Our target is a DUF1254 domain-containing protein from a Chlamydiota bacterium. Its binding site is a face of beta strands carrying hydrophobic, aromatic and small polar side chains, bordered by loops and a helix.

Here is the target sequence: MKKLLSLLLVLMPLTVLAHDVNIYDSYYITWHRYKANFGVEKTFVEFPNRPTETQTNFLKIAYTWDSNILYSFSGYFPPMGNLNPRDFFDNMLCRASDYPYVVLSSAIYEDGDGYWVLDYSSKDMSKNTIVYTRSVVSPFNAYILQAVFPYGYTHHFEYFIDTFKIRCDCDK

We begin with this helical minibinder of 65 residues: DELEAVLKALIKKFDNGKMNLQDIFMAAFQAIIDYLRDHIDDDSEEELDKFLKQIDKLIEKFLKK

The binder's second helix lies across the site, while its third runs past the target loop of Thr56, Asn57 and Phe58. Each mutant is made from the current lead and compared with it. All structures and changes in binding are predictions, not measurements.

We start with Ile40 to Asn, which is predicted to improve binding. This binder loop residue rests against the target's Trp65 both before and after, so the contacts don't explain the gain. Perhaps asparagine suits the loop better. This mutant becomes the current lead.

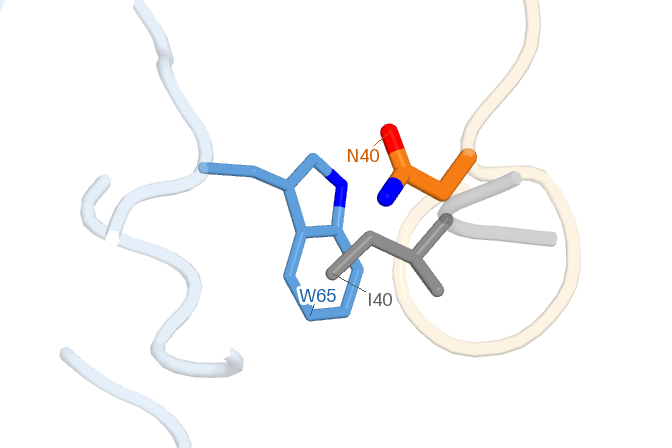
Ile40 to Asn beside target Trp65, with the old side chain gray, the new one orange and target residues blue. In every panel, a dashed line is a polar contact in that particular model; the text counts only contacts that most of the models share.

Next come Gln22 to Ile, Phe25 to Ile and Asp56 to Leu, giving a poorer predicted binder. On the second helix, Ile22 still meets target Phe88, and Ile25 still meets Leu59 and Tyr76. On the third, leucine cannot make aspartate's hydrogen bonds to target Thr56 and the backbone of Asn57 and Phe58. That is a plausible cost, though we can't separate the three mutations.

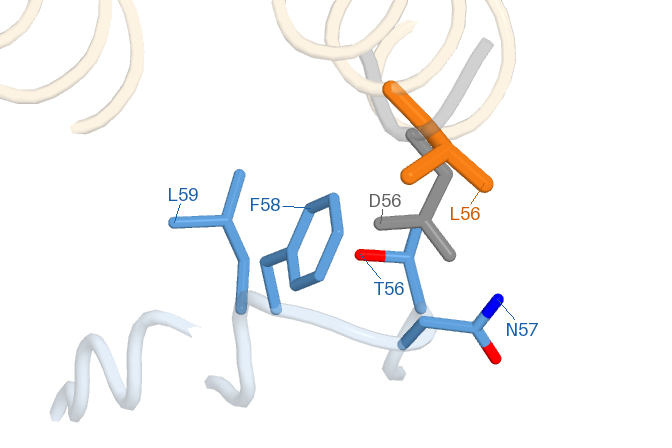
Asp56 to Leu, with target Thr56, Asn57 and Phe58.

Combining Phe25 to Ile, Asn40 to Ile, Glu45 to Arg and Ile59 to Trp is predicted to impair binding. Ile25 trades target Leu59 for Phe58 and Met80, Ile40 loses steady contact with Trp65, and Arg45 only grazes Thr52, where glutamate sat. Trp59 stays on target Phe58. Undoing the earlier mutation at position 40 probably contributes.

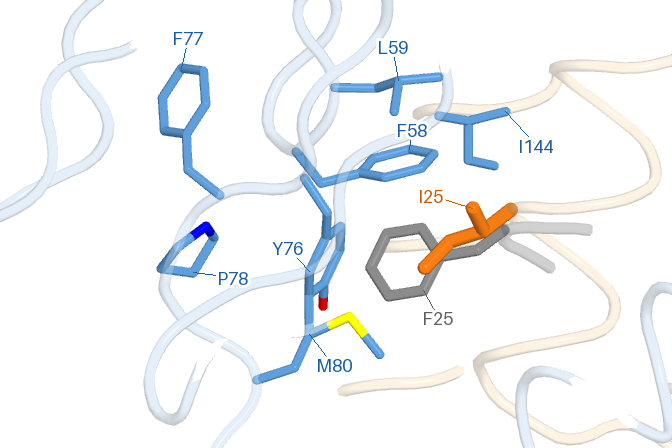
Phe25 to Ile among target Phe58, Leu59, Tyr76 and Met80.

Now take Arg37 to Ile, Asp56 to Val and Ile59 to Val. Together they are predicted to be harmful. Position 37 gives up a hydrogen bond to target Tyr101 and a salt bridge to Asp124, while position 56 loses its hydrogen bonds to the target loop. Val59 still touches target Phe58, but the binder's Leu63 no longer does. A looser hold on that loop may be the trouble.

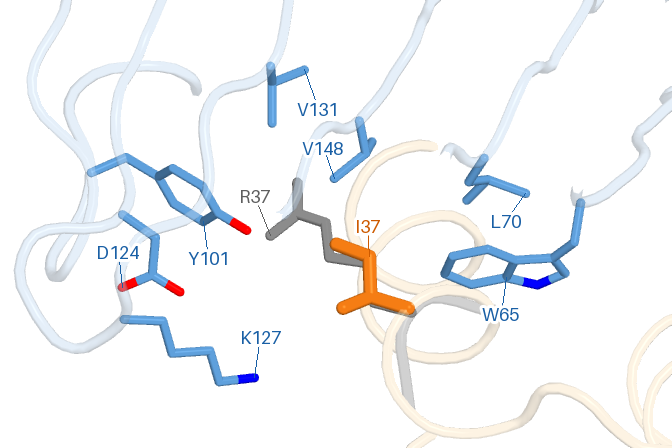
Arg37 to Ile near target Tyr101, Asp124 and Val148.

Ala27 to Glu, alone, is predicted to be harmless, with binding about the same. Alanine hardly reaches the target's Arg95, whereas glutamate lies against it and forms a salt bridge. Such pairs often only repay the cost of shedding water, which may be the case here. We keep alanine.

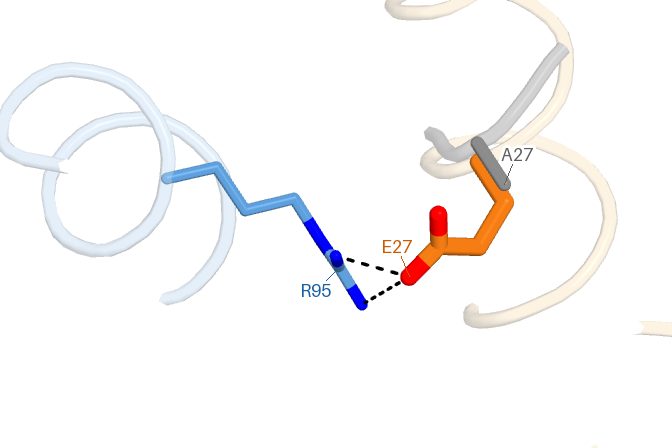
Ala27 to Glu beside target Arg95.

With Arg37 to Ile, Asp49 to Asn and Leu63 to Ala, predicted binding is essentially unchanged, and the current lead stays. Asn49 settles against target Thr54, and Ala63 keeps Pro79 but loses Phe58. Arg37's links to target Tyr101 and Asp124 disappear again, so they look dispensable, unless the other mutations compensate.

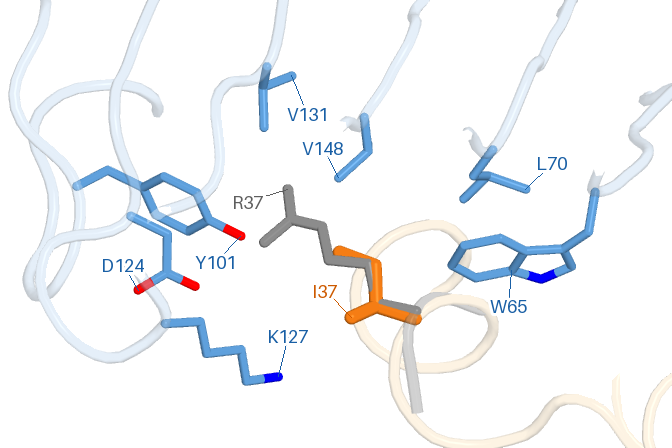
Arg37 to Ile, with target Tyr101, Asp124 and Lys127.

What about Ile59 to Leu by itself? It is predicted to impair binding. Either side chain touches target Phe58, but the neighbors change: binder Leu52 and Ile55 lose the target's Leu59, and Asp56 loses its hydrogen bond to the Phe58 backbone. Isoleucine's particular shape seems to help seat the third helix.

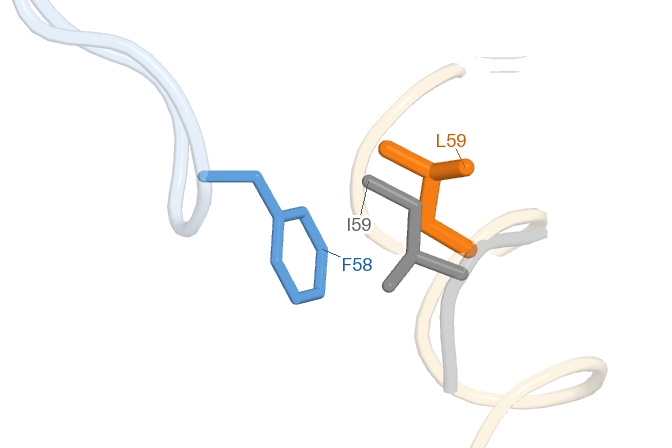
Ile59 to Leu at target Phe58, with the old binder laid onto the new pose.

Ala27 to Tyr, Leu36 to Tyr and Ile55 to Glu make a far poorer predicted binder. The mutant can't be placed reliably, so we have only the old contacts. Leu36 sat against target Tyr63 and Leu70, Ile55 against Leu59, and Ala27 near Arg95. Added bulk, or a charge in a hydrophobic contact, could be responsible.

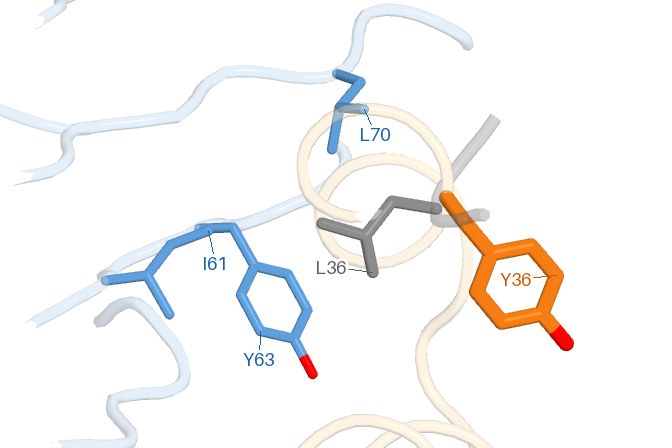
Leu36 to Tyr near target Ile61, Tyr63 and Leu70, with the mutant laid onto the current lead's pose.

Consider Phe29 to Ile, Arg37 to Ala, Asp56 to Asn and Glu60 to Leu. The set is predicted to be neutral and isn't kept. Ile29 exchanges target Ser74 and Tyr76 for Leu59 and Ile61, while keeping Ile144. Ala37 and Leu60 give up their predecessors' polar contacts. Asn56, however, still hydrogen bonds to target Thr56 and the Asn57 backbone, suggesting that this position can do without a charge.

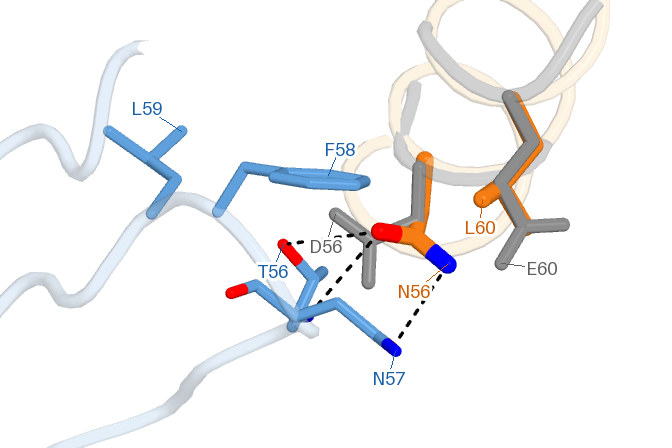
Asp56 to Asn and Glu60 to Leu along target Thr56, Asn57 and Phe58.

Gln22 to Asp, Asp23 to Gln and Leu48 to Val make a better predicted binder. Asp22 stays against target Phe88 and gains a hydrogen bond to Tyr76, whose hydroxyl is a natural partner for a carboxylate. Position 23 loses its hydrogen bond to target Asn91 and its salt bridge to Arg95, and Val48 draws back from Tyr63. The new bond may outweigh these losses, though binder Phe29 and Arg37 also gain contacts. All three mutations go forward.

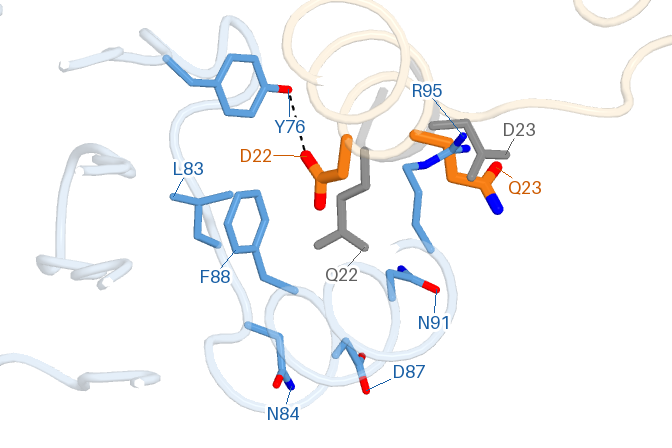
Gln22 to Asp and Asp23 to Gln, with target Tyr76, Phe88, Asn91 and Arg95.

We turn to Ala27 to Tyr, Leu52 to His and Lys53 to Trp, a combination predicted to be harmful. Tyr27 leans on target Arg95, Trp53 leans on Thr56, and His52 adds hydrogen bonds to Thr54, Thr56 and the Leu59 backbone. Meanwhile, binder Phe29 and Ile32 both lose target Ile61. The added contacts may come at the expense of hydrophobic packing on the strands.

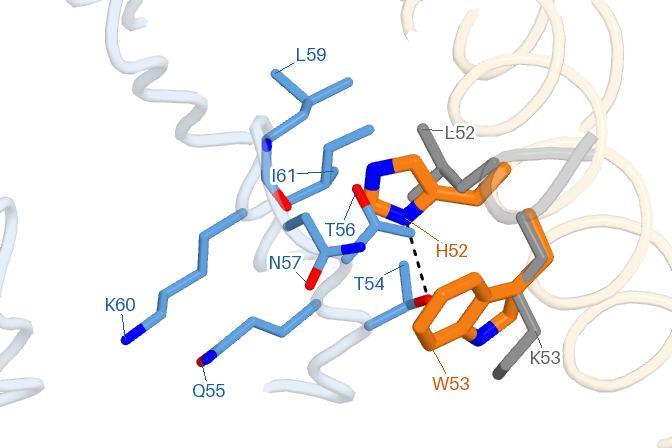
Leu52 to His and Lys53 to Trp near target Thr54, Thr56, Leu59 and Ile61.

Leu21 to Met, Met26 to His, Leu36 to Ile and Asp56 to Leu are predicted to impair binding severely. No trustworthy complex emerges. In the current lead, Leu21 touches target Pro79, Met26 nestles against Phe88 and Met92, Leu36 meets Tyr63 and Leu70, and Asp56 bonds to the target loop. With so much disturbed, we can't single out a cause.

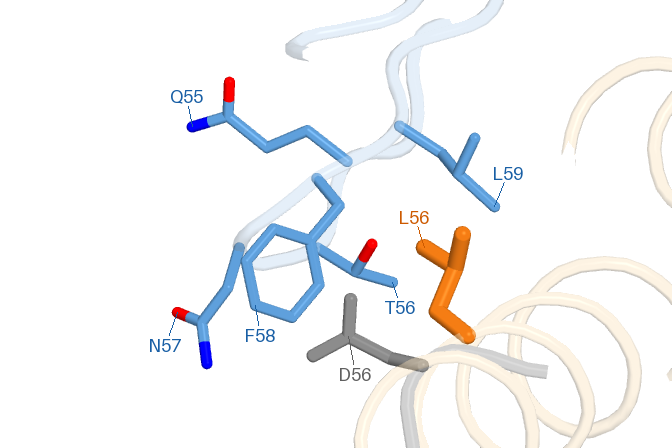
Asp56 to Leu by target Thr56, Asn57 and Phe58, with the mutant laid onto the current lead's pose.

Put together Gln23 to Met, Asp34 to Glu and Leu52 to Tyr, and we get a much poorer predicted binder. Its placement is uncertain too. Gln23 made little contact, but Asp34 hydrogen bonded to target Tyr101, and Leu52 fitted among Thr54, Thr56 and Leu59. A ring may fit poorly at position 52, as the histidine mutant also suggests.

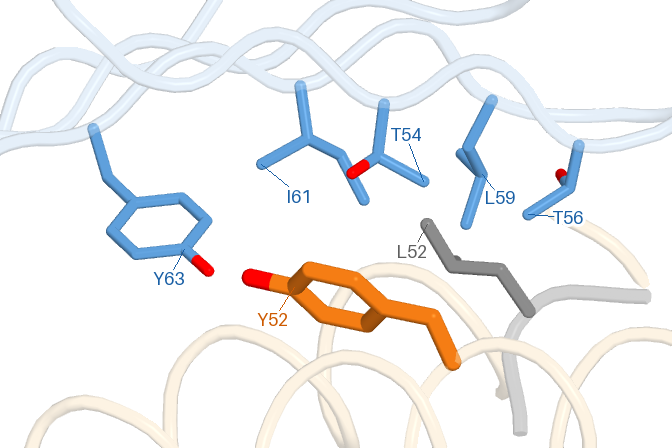
Leu52 to Tyr among target Thr54, Thr56 and Leu59.

Gln23 to Lys, Glu45 to Gln and Asp56 to Glu are predicted to be harmless, but bring no gain and aren't kept. Lys23 reaches target Asn91, and Gln45 stays on Thr52 without the former hydrogen bond. Glu56 preserves aspartate's bonds to the target loop, so a longer polar side chain appears acceptable there.

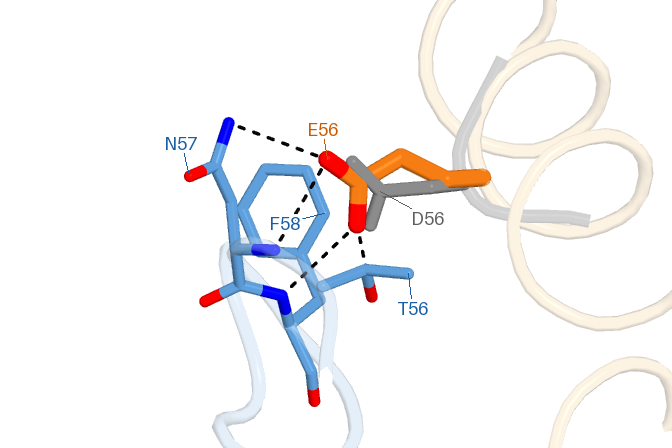
Asp56 to Glu beside target Thr56, Asn57 and Phe58.

Now we have Phe25 to Ala, Phe29 to Ile and Lys53 to Gln, which are predicted to improve binding. Ala25 keeps target Leu59 and Tyr76 while giving up Gly75, Phe88 and Ile144. Ile29 picks up that Ile144, and Gln53 only skims the target. Binder Asp22 now also rests against target Tyr76 and Leu83. Removing both rings may let the second helix settle more comfortably, although no mutation is isolated. All three enter the current lead.

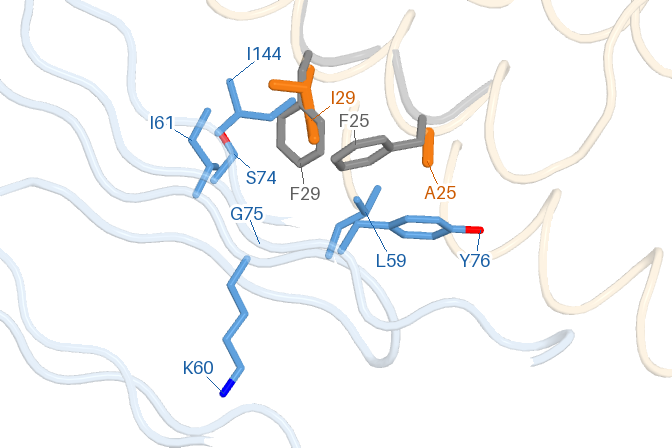
Phe25 to Ala and Phe29 to Ile over target Leu59, Ser74, Tyr76 and Ile144.

The mutant with Leu7 to Phe, Ile33 to Val, Glu45 to Val and Asp56 to Asn is a better predicted binder. Phe7 makes no lasting target contact, Val33 settles on target Gln146, which isoleucine only brushed, and Val45 stays on Thr52. Asn56 keeps the hydrogen bond to target Thr56 but loses Asn57 and Phe58. Elsewhere, binder Leu21 gains target Met80, and binder Gln30 bonds to Arg95. No single contact clearly explains the gain, and we carry all four mutations forward.

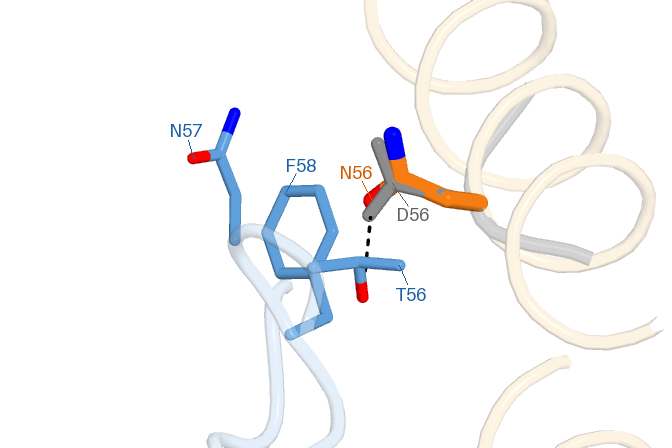
Asp56 to Asn, with target Thr56, Asn57 and Phe58.

Met26 to Gln, Gln30 to Arg, Asn40 to Leu and Ile59 to Met are predicted to be very harmful. Gln26 finds backbone hydrogen bonds, but puts a polar amide against the target's hydrophobic Phe88 and Met92. Arg30 replaces a hydrogen bond to target Arg95 with contact between like charges. Leu40 stays on target Trp65, and Met59 loses Pro79. Any of these mutations could contribute.

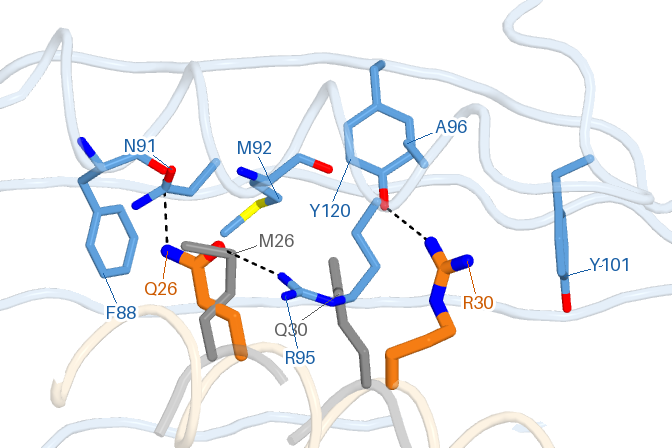
Met26 to Gln and Gln30 to Arg facing target Phe88, Met92 and Arg95.

With Lys13 to Arg, Arg37 to Ala and Glu60 to Leu, predicted binding stays about level, and the current lead stands. Position 13 has no steady target contact either way, and Leu60 swaps a hydrogen bond to target Asn57 for contact with Phe58. Ala37 keeps target Val148 and loses Tyr101 and Asp124, but it also removes a positive charge near Lys127, which may offset the loss.

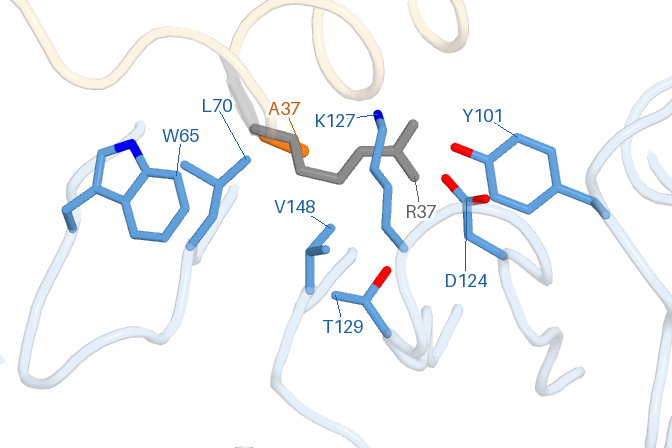
Arg37 to Ala near target Tyr101, Asp124, Lys127 and Val148.

Our best design, then, is the mutant that introduced Phe7, Val33, Val45 and Asn56. It also inherits Asp22, Gln23, Ala25, Ile29, Asn40, Val48 and Gln53. It is a far better predicted binder than the starting design, with a confidently modelled interface.

Its sequence is: DELEAVFKALIKKFDNGKMNLDQIAMAAIQAIVDYLRDHNDDDSVEEVDKFLQQINKLIEKFLKK

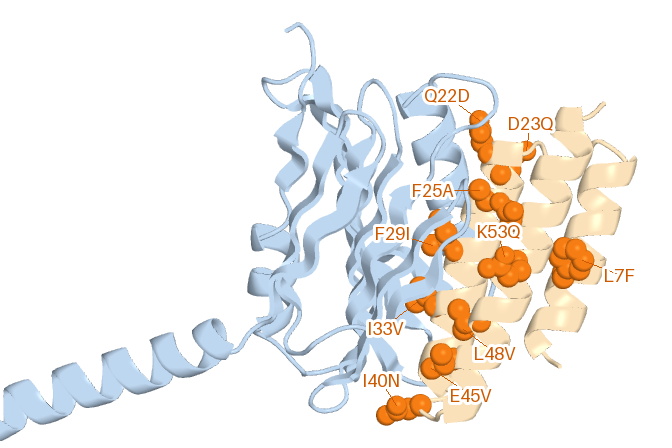
The whole final complex, with the target pale blue, the binder pale orange and side chains that differ from the start as orange spheres.

So what does this target want from a binder? Along the second helix, the predictions favor compact hydrophobic side chains over the target's strands: Ala25, Ile29, Val33 and Leu36. Smaller isn't automatically better, since both mutants with isoleucine at 25 lose ground. They also favor Met26 against target Phe88 and Met92, Asp22 accepting a hydrogen bond from target Tyr76, and Asn40 in the loop beside target Trp65.

On the third helix, they favor Leu52 against the target's Leu59, Ile59 against its Phe58, and a polar residue at 56 that can hydrogen bond to its Thr56. Salt bridges seem to matter less: adding one at binder position 27 changes little, and the one at 37 can be lost.

The predictions argue against replacing Ile59, even with leucine. They also discourage hydrophobic residues at binder positions 40 and 56, rings at 27 and 52, polar residues at 26, a charge at 55, and reshaping Leu36. Apart from those for positions 40 and 59, these side-chain preferences rest on mutations made in groups, so we should hold them more loosely.